The target was a polyketide cyclase from Pseudonocardiaceae.

Target sequence: MALSPKYSVYHSAVLDADPDEVWAKVRDMMVLLDIVFGEGIENAHWTHGGSAKKVPSTFEFTLLPNHDLAREEVVGRSETDRSLTYRSVAQVLFIVDYVATYRVRPVTNEPGRSFIDWEREFRVVPGAPAGFLDDLEALFAQEIASVKGHFAA

Starting minibinder sequence: SRRGRPLTPDQRALVDRLDARLKAAADAAGTPEGRRQAEATYAWTAFVLVVFGVPDPERELERAIA

Folding the sequences together gives this model.
Amino acid sequence: MALSPKYSVYHSAVLDADPDEVWAKVRDMMVLLDIVFGEGIENAHWTHGGSAKKVPSTFEFTLLPNHDLAREEVVGRSETDRSLTYRSVAQVLFIVDYVATYRVRPVTNEPGRSFIDWEREFRVVPGAPAGFLDDLEALFAQEIASVKGHFAA
Amino acid sequence: SRRGRPLTPDQRALVDRLDARLKAAADAAGTPEGRRQAEATYAWTAFVLVVFGVPDPERELERAIA
């Protein structure tokens, strides 16, 4: 079977913290992974001499319960724009060609609040479980909700 | 998080949807290809249950397969 068409998805939320507070946390992929996946993953860490400060930097984690390996890479980070772009290095579950960018912006007429947007592109390999795309879209929505919850007062 | 907490309405809806999918995958598991599909479905479902904060994901999976 052929690969799927490329999917493009977008999620966003207003956060109850100013952009510098949000960015201080989510600029570090290890922090973001903990916020969005929590107990669903293990052993998130930088690899090959990567770090929260270096670009590019590779990182890995395993998805529970089967310890499926995710290998990914931060390929861009802008402190000025408060944005970060990352991609898959290899297939993760049933996803290939994954690239994502998130950005934290001010809500200019509501000081102390932020807007985060998160865009993703990817393809799905043959053999993905029935309903995988629907579940994945729900998962991405939950990830934004988890970020919002993390900064709630 | 302690096991045995009641499911929220959203968690219950998720569990019910995944239960139907796990049962369909189990019914299809009679070939090597069908078995690989069932295993993939099980692993994905387990991950989703954890990320959505379901209190006892292993128990919900056991119920769906039983």
């Amino acid at each position: 079977m052929a690969l799927s068409p490329k999917y493009s998805v977008y999620h966003s939320a207003v956060l109850d913290a100013d952009p510098d507070e949000v960015w201080a946390k989510v600029r570090d992929m290890m922090v973001l992974l903990d916020i969005v996946f929590g107990e669903g993953i293990e052993n998130a860490h930088w690899t090959h001499g990567g770090s929260a400060k270096k670009v590019p930097s590779t990182f890995e984690f395993t998805l529970l319960p089967n310890h499926d390996l995710a290998r990914e890479e931060v390929v861009g980070r802008s402190e000025t724009d408060r944005s970060l772009t990352y991609r898959s290095v290899a297939q993760v579950l049933f996803i290939v060609d994954y690239v994502a960018t998130y950005r934290v912006r001010p809500v200019t007429n509501e000081p102390g609040r932020s807007f985060i947007d998160w865009e993703r592109e990817f393809r799905v390999v043959p053999g993905a479980p029935a309903g995988f795309l629907d579940d994945l879209e729900a998962l991405f929505a939950q990830e934004i909700a988890s970020v919002k919850g993390h900064f709630a007062a | 998080s302690r096991r045995g907490r009641p499911l929220t309405p959203d968690q219950r809806a998720l569990v019910d949807r995944l239960d139907a999918r796990l049962k369909a995958a189990a019914d299809a598991a009679g070939t090597p290809e069908g078995r690989r599909q069932a295993e993939a479905t099980y692993a994905w479902t387990a991950f989703v249950l954890v990320v959505f904060g379901v209190p006892d994901p292993e128990r919900e999976l056991e119920r769906a397969i039983a």

All structures and outcomes below were computed rather than measured, and real binding may differ from these predictions.

The first variant combined L18W and A46P. In the starting binder, Leu18 on helix 1 grazed target Asp135, and Ala46 on helix 2 rested against target Pro65. Against the running best, here the starting design, L18W/A46P likely lost on binding by a wide margin. The variant could not be placed reliably on the target. Proline may have distorted helix 2, or tryptophan may have crowded the interface, but the two effects were not separated.

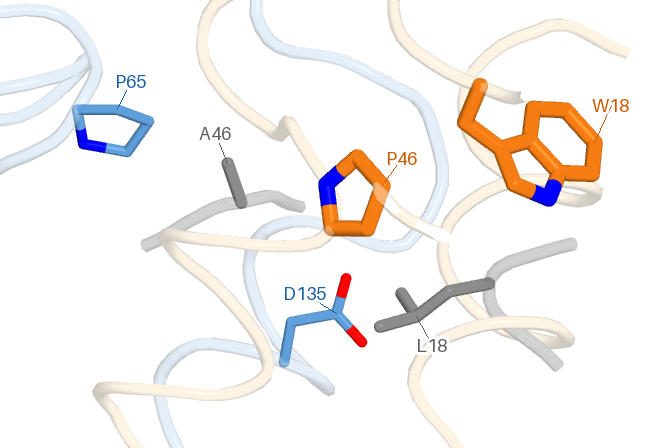
A46P and L18W near target Pro65 and Asp135, with old side chains in gray, new ones in orange and target residues in blue. Here and below, any dashes link polar atoms that lie close in one sampled model; some don't hold up in repeat predictions, and the text doesn't count them.

P55D/L61I changed binder Pro55, in a loop, and Leu61, on helix 3, neither of which had a steady target contact. Its predicted binding was weaker than that of the running best. No dependable binding arrangement emerged, and the contacts did not explain the loss, although an effect on the binder's own fold was possible.

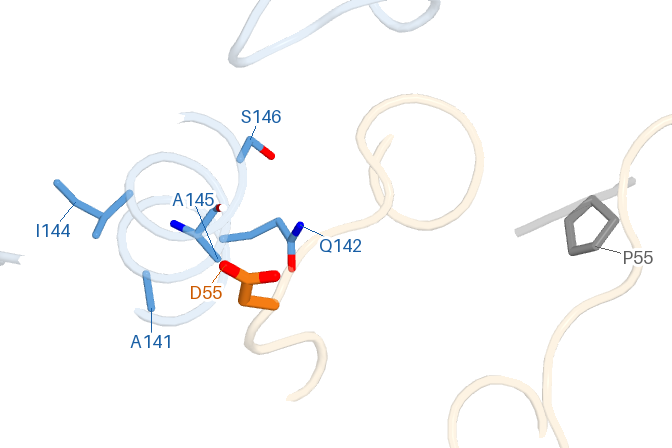
P55D, overlaid on the earlier design's pose, near target Gln142, Ala145 and Ser146.

L18T/A46N put polar side chains in place of binder Leu18, which lightly touched target Asp135, and Ala46, which lay against target Pro65. The pair was predicted to compromise affinity, and the variant's position on the target was uncertain. Both new residues favor helices less than those they replaced, so less stable helices were one plausible cause.

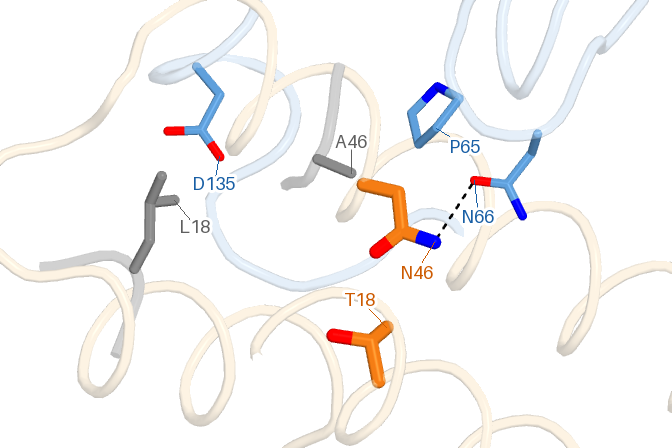
A46N and L18T beside target Pro65, Asn66 and Asp135.

T31S removed a methyl group from binder Thr31, a loop residue without a consistent target contact. Against the running best, T31S likely tied on binding, and it was not retained. Ser31 also stayed clear of the target, which probably explained why this conservative change mattered little.

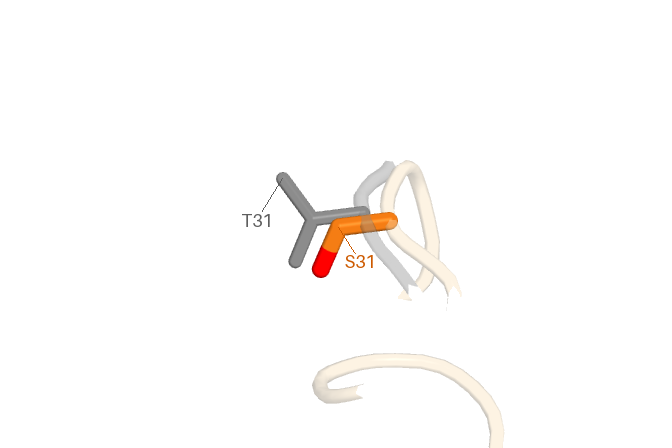
T31S, with no target residue close enough to be drawn.

F52R replaced binder Phe52, which sat on helix 2 against target Ala138, Leu139 and Gln142. The modelled binding of this variant was far weaker than that of the running best, and no reliable complex was obtained. A charged side chain was probably a poor match for the nonpolar surface offered by the target's alanine and leucine.

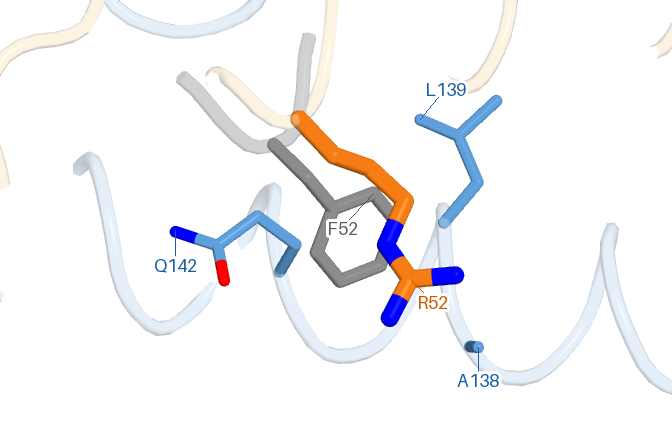
F52R beside target Ala138, Leu139 and Gln142.

A40V/F47L altered two residues of binder helix 2: Ala40, which contacted target Phe94, and Phe47, which contacted target Phe37, Gly40 and Leu63. The substitutions were expected to reduce affinity. New contacts could not be assigned with confidence. Valine may have been too bulky for its site, or leucine too small to replace the aromatic ring, but neither was tested alone.

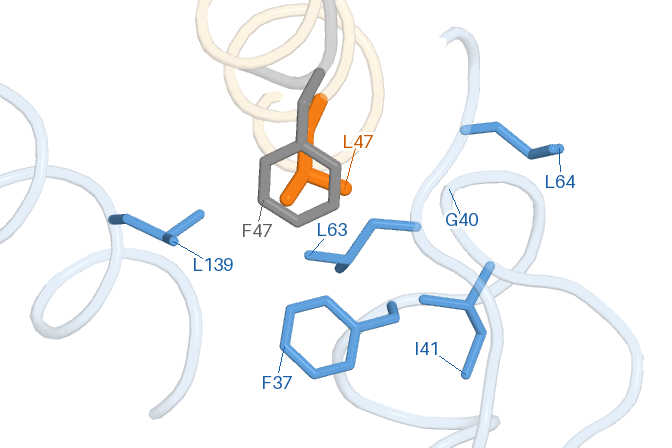
F47L among target Phe37, Gly40, Leu63 and Leu139.

A43S added a hydroxyl group to binder Ala43, which lay on helix 2 against target Asn66. The variant likely matched the running best on binding and was not carried forward. Ser43 formed a hydrogen bond with that asparagine, while binder Val50 lost contact with target Glu39. The new bond may have added little because exposed polar groups already bond well to water.

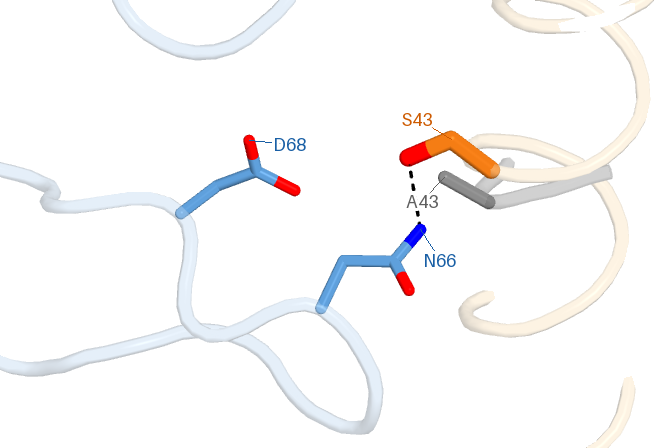
A43S near target Asn66 and Asp68.

R21F/V50A changed binder Arg21 on helix 1 and Val50 on helix 2. The arginine had formed a salt bridge with target Asp135 and rested on target Ala130, hydrogen-bonding to its backbone; the valine had contacted target Glu39 and Gly40. Computed binding was weaker than that of the running best, with no well-defined placement. Loss of the arginine's polar interactions, reduced packing by the smaller alanine, or both could have been responsible.

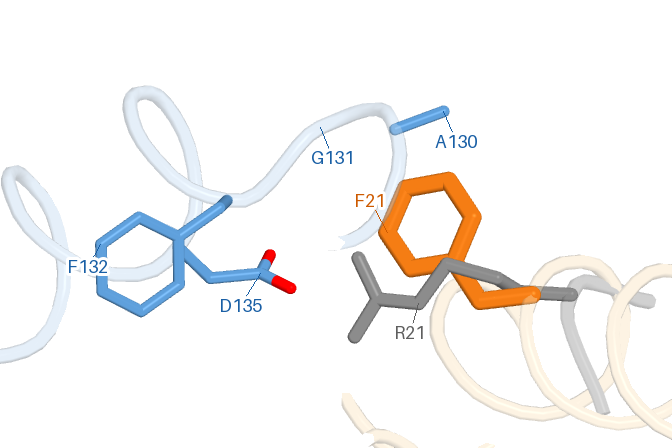
R21F near target Ala130, Gly131, Phe132 and Asp135.

A43E/R59E introduced glutamates at binder Ala43, next to target Asn66, and Arg59, a helix 3 residue with no persistent target contact. The pair was predicted to boost affinity and became the running best. Glu43 hydrogen-bonded through its own backbone to target Asn66, while Glu59 remained off the interface. Binder Phe47 lost contact with target Gly40, and binder Val50 with target Glu39 and Gly40. These changes did not readily explain the gain, and neither substitution could be credited alone.

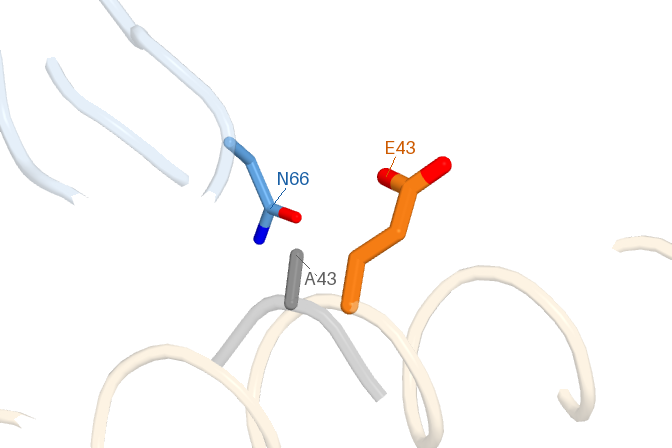
A43E beside target Asn66.

On this new background, T41V/F47W replaced binder Thr41, which brushed target Pro129 and Ala130 from helix 2, and binder Phe47, now against target Leu63 and Leu93. Against the running best, the variant likely lost on binding. Its docking was uncertain. Tryptophan may have been too large for the hydrophobic site, though a cost from losing the threonine hydroxyl could not be excluded.

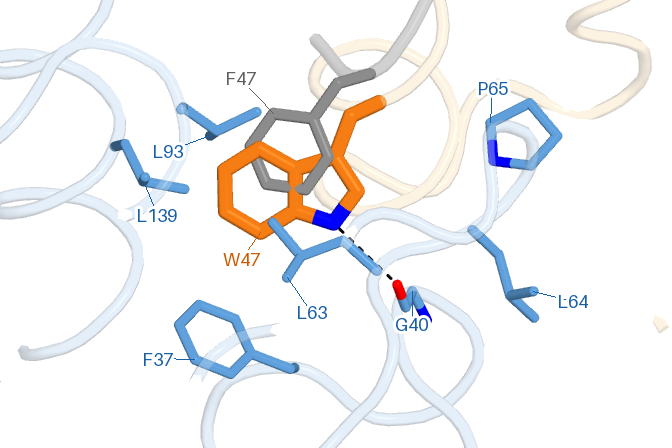
F47W among target Phe37, Leu63, Leu93 and Leu139.

R21V changed only binder Arg21, which contacted target Ala130 and Gly131, hydrogen-bonded to the Ala130 backbone and paired with target Asp135. The variant's predicted binding fell below that of the running best, and it had no trustworthy position on the target. Valine is short and uncharged, so the result suggested that the arginine's reach and polar interactions helped to hold the binder in place.

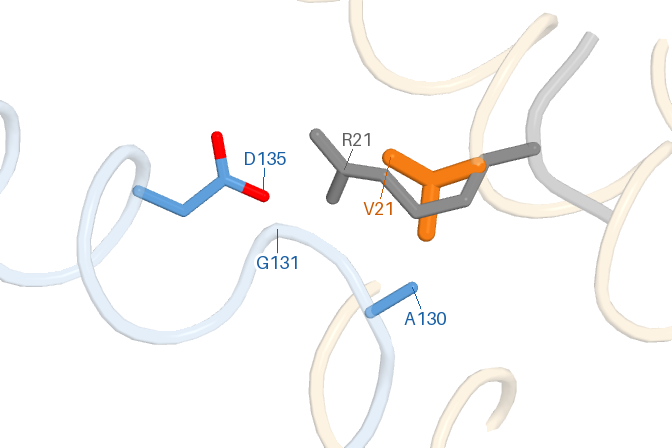
R21V near target Ala130, Gly131 and Asp135.

A40S made binder Ala40 polar where it met target Phe94. The substitution was expected to compromise affinity. Ser40 made only glancing contacts with target Phe94, Gly127 and Pro129. A hydroxyl group was probably less suited than a plain methyl group to lying against the aromatic ring.

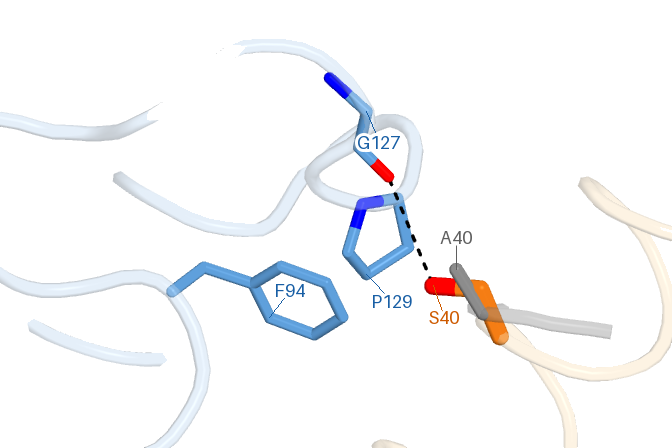
A40S beside target Phe94, Gly127 and Pro129.

R21Y/F47L replaced both binder Arg21, the partner of target Ala130, Gly131 and Asp135, and binder Phe47, which lay against target Leu63 and Leu93. The variant likely lost heavily to the running best on binding, and its interface could not be modelled reliably. Each position had featured in earlier losses, and giving up a salt bridge and aromatic packing together may have compounded the cost.

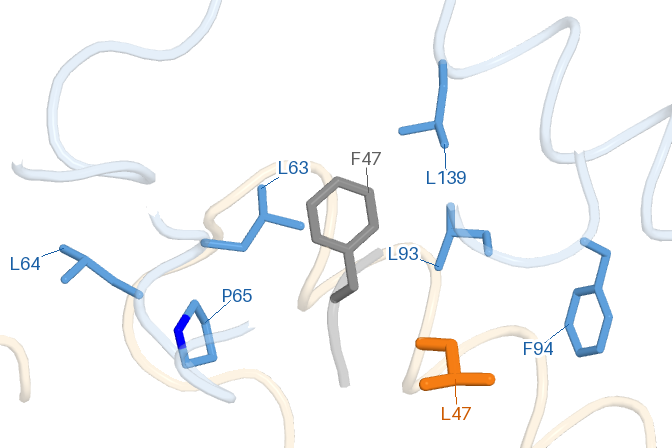
F47L among target Leu63, Pro65, Leu93 and Leu139.

F52L exchanged the ring of binder Phe52, in contact with target Ala138, Leu139 and Gln142, for a smaller hydrophobic side chain. Predicted binding was far stronger than that of the running best, and the substitution was carried forward. Leu52 only skimmed target Leu139 and Gln142, and binder Val51 lost contact with that leucine. However, the binder's N terminus gained hydrogen bonds, from Ser1 to target Glu39 and from Arg2 to the backbone of target Ile35 and Val36. The benefit may therefore have come from a shift in how the binder sat.

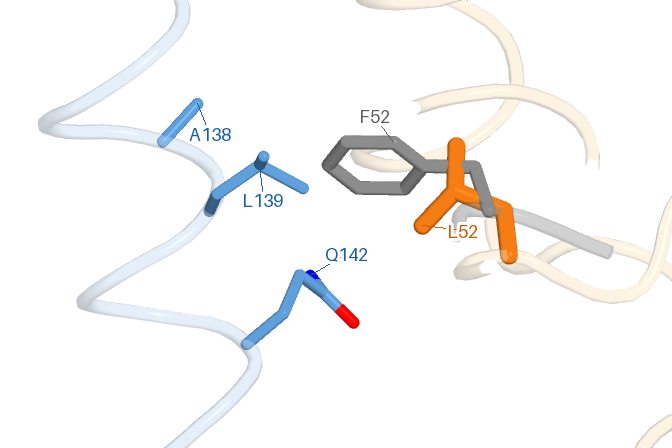
F52L beside target Ala138, Leu139 and Gln142.

R17K/E43Q altered binder Arg17, which lightly touched target Asp135 and Ala138 from helix 1, and binder Glu43, which rested on target Asn66. The pair was predicted to leave affinity about unchanged and was not kept. Lys17 formed a salt bridge with target Asp135, and Gln43 preserved the asparagine contact. Both positions appeared to tolerate similar side chains, although opposing effects could have cancelled.

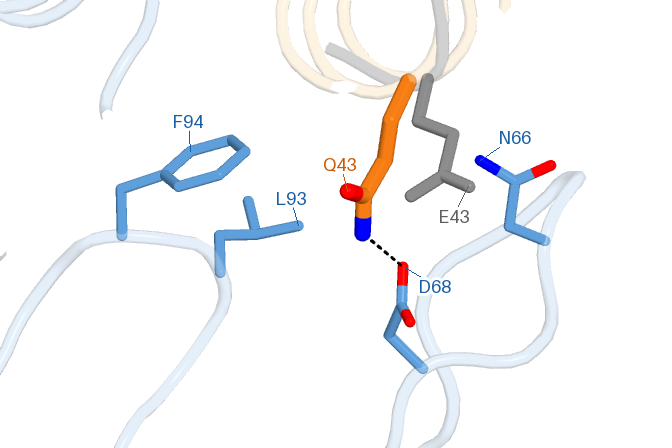
E43Q near target Asn66, Asp68, Leu93 and Phe94.

R3H/W44N changed binder Arg3, a loop residue that grazed target Glu39, and binder Trp44 on helix 2. The tryptophan nestled among target Leu93, Pro129, Phe132, Asp135, Leu136 and Leu139 and hydrogen-bonded to the aspartate. Against the running best, the variant likely lost on binding by a large margin. His3 had no steady target contact, and Asn44 kept the hydrogen bond but packed only against target Pro129 and Phe132. Binder Phe47 gained contact with target Leu139, but binder Arg2 lost its bonds to the target backbone and binder Leu14 left target Asp135. Reduced hydrophobic burial was a plausible cause, though W44N was not tested alone.

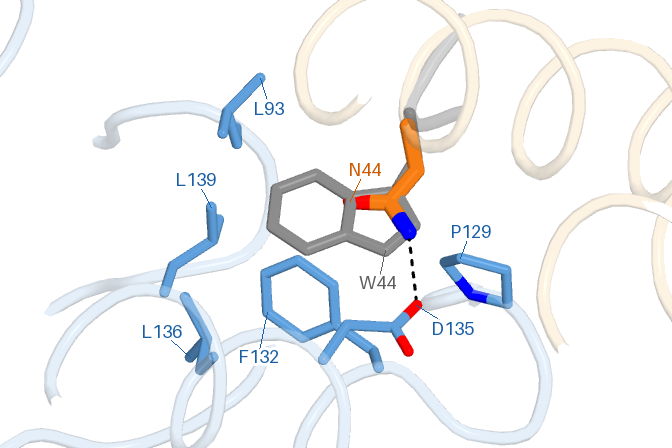
W44N among target Leu93, Pro129, Phe132, Asp135, Leu136 and Leu139.

D19L/L52F replaced binder Asp19, a helix 1 residue with no stable target contact, and restored phenylalanine at binder Leu52, which skimmed target Leu139 and Gln142. Its computed binding was stronger than that of the running best, which it replaced. Leu19 stayed off the interface, while Phe52 packed against both target residues. Binder Val50 regained target Gly40, binder Trp44 lost its hydrogen bond to target Asp135, and binder Val48 lost contact with target Leu139. Leucine may have stabilized helix 1, but D19L was not isolated. Given the earlier gain from F52L, the preference at position 52 may have depended on the rest of the binder.

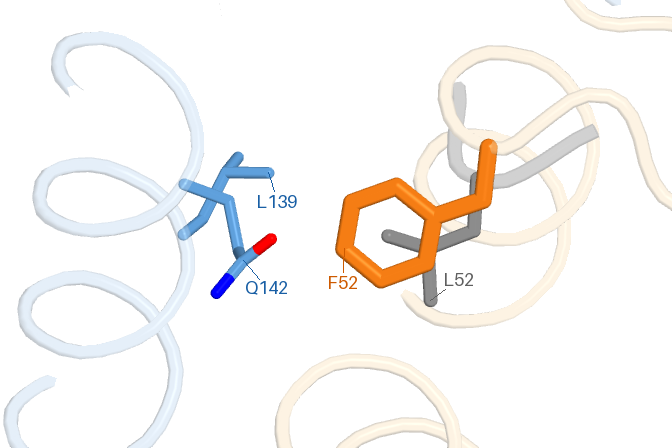
L52F beside target Leu139 and Gln142.

L14D introduced a negative charge at binder Leu14, which lay on helix 1 against target Asp135, Ala138 and Leu139. The substitution was predicted to compromise affinity severely. Asp14 retained only the alanine contact. Binder Arg2, Gln11 and Ala40 lost interactions with target Val36, Gln142 and Phe94, respectively, while binder Arg21, Trp44 and Phe47 gained ones with target Gly131, Asp135 and Gly40. The new aspartate probably sacrificed hydrophobic packing and was repelled by target Asp135.

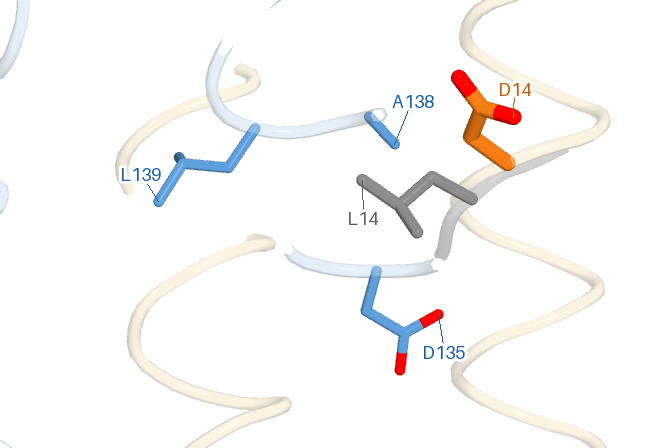
L14D beside target Asp135, Ala138 and Leu139.

The best design overall was therefore D19L/A43E/R59E, with position 52 back at its original phenylalanine. Its predicted binding was far stronger than that of the starting design, and its interface was modelled with confidence.

Final minibinder sequence: SRRGRPLTPDQRALVDRLLARLKAAADAAGTPEGRRQAEATYEWTAFVLVVFGVPDPEEELERAIA

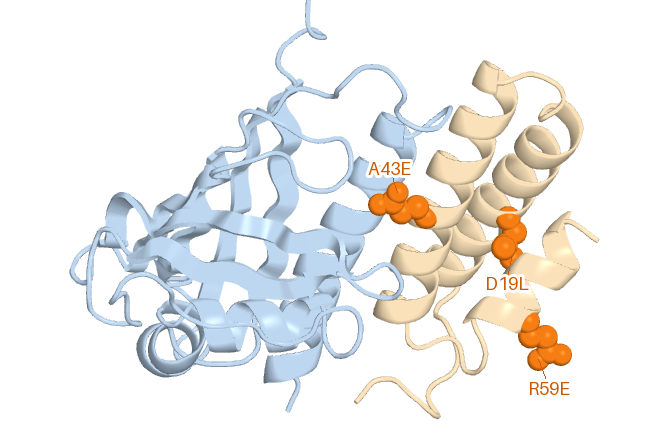
The final complex, with the target in pale blue, the binder in pale orange and side chains that differ from the start as orange spheres.

Overall, the predictions favored a hydrophobic face on binder helix 2. At its center, a large aromatic residue, Trp44, filled the site lined by target Leu93, Phe132, Leu136 and Leu139. Binder Phe47 met target Phe37, Leu63 and Leu93, while the small binder residues Ala40 and Ala46 fitted against target Phe94 and Pro65. Binder position 52 suited phenylalanine or leucine near target Leu139, and position 43 was comparatively permissive. On helix 1, the favored residues were a hydrophobic Leu14 and positively charged side chains at 17 and 21, paired with target Asp135. Binder Arg2 and Gln37 added hydrogen bonds to the target backbone.

The predictions disfavored aspartate at binder position 14, arginine at 52, serine at 40 and removal of Arg21. On the weaker evidence of paired substitutions, they also argued against shrinking Trp44, resizing Phe47 or placing poor helix formers at position 46.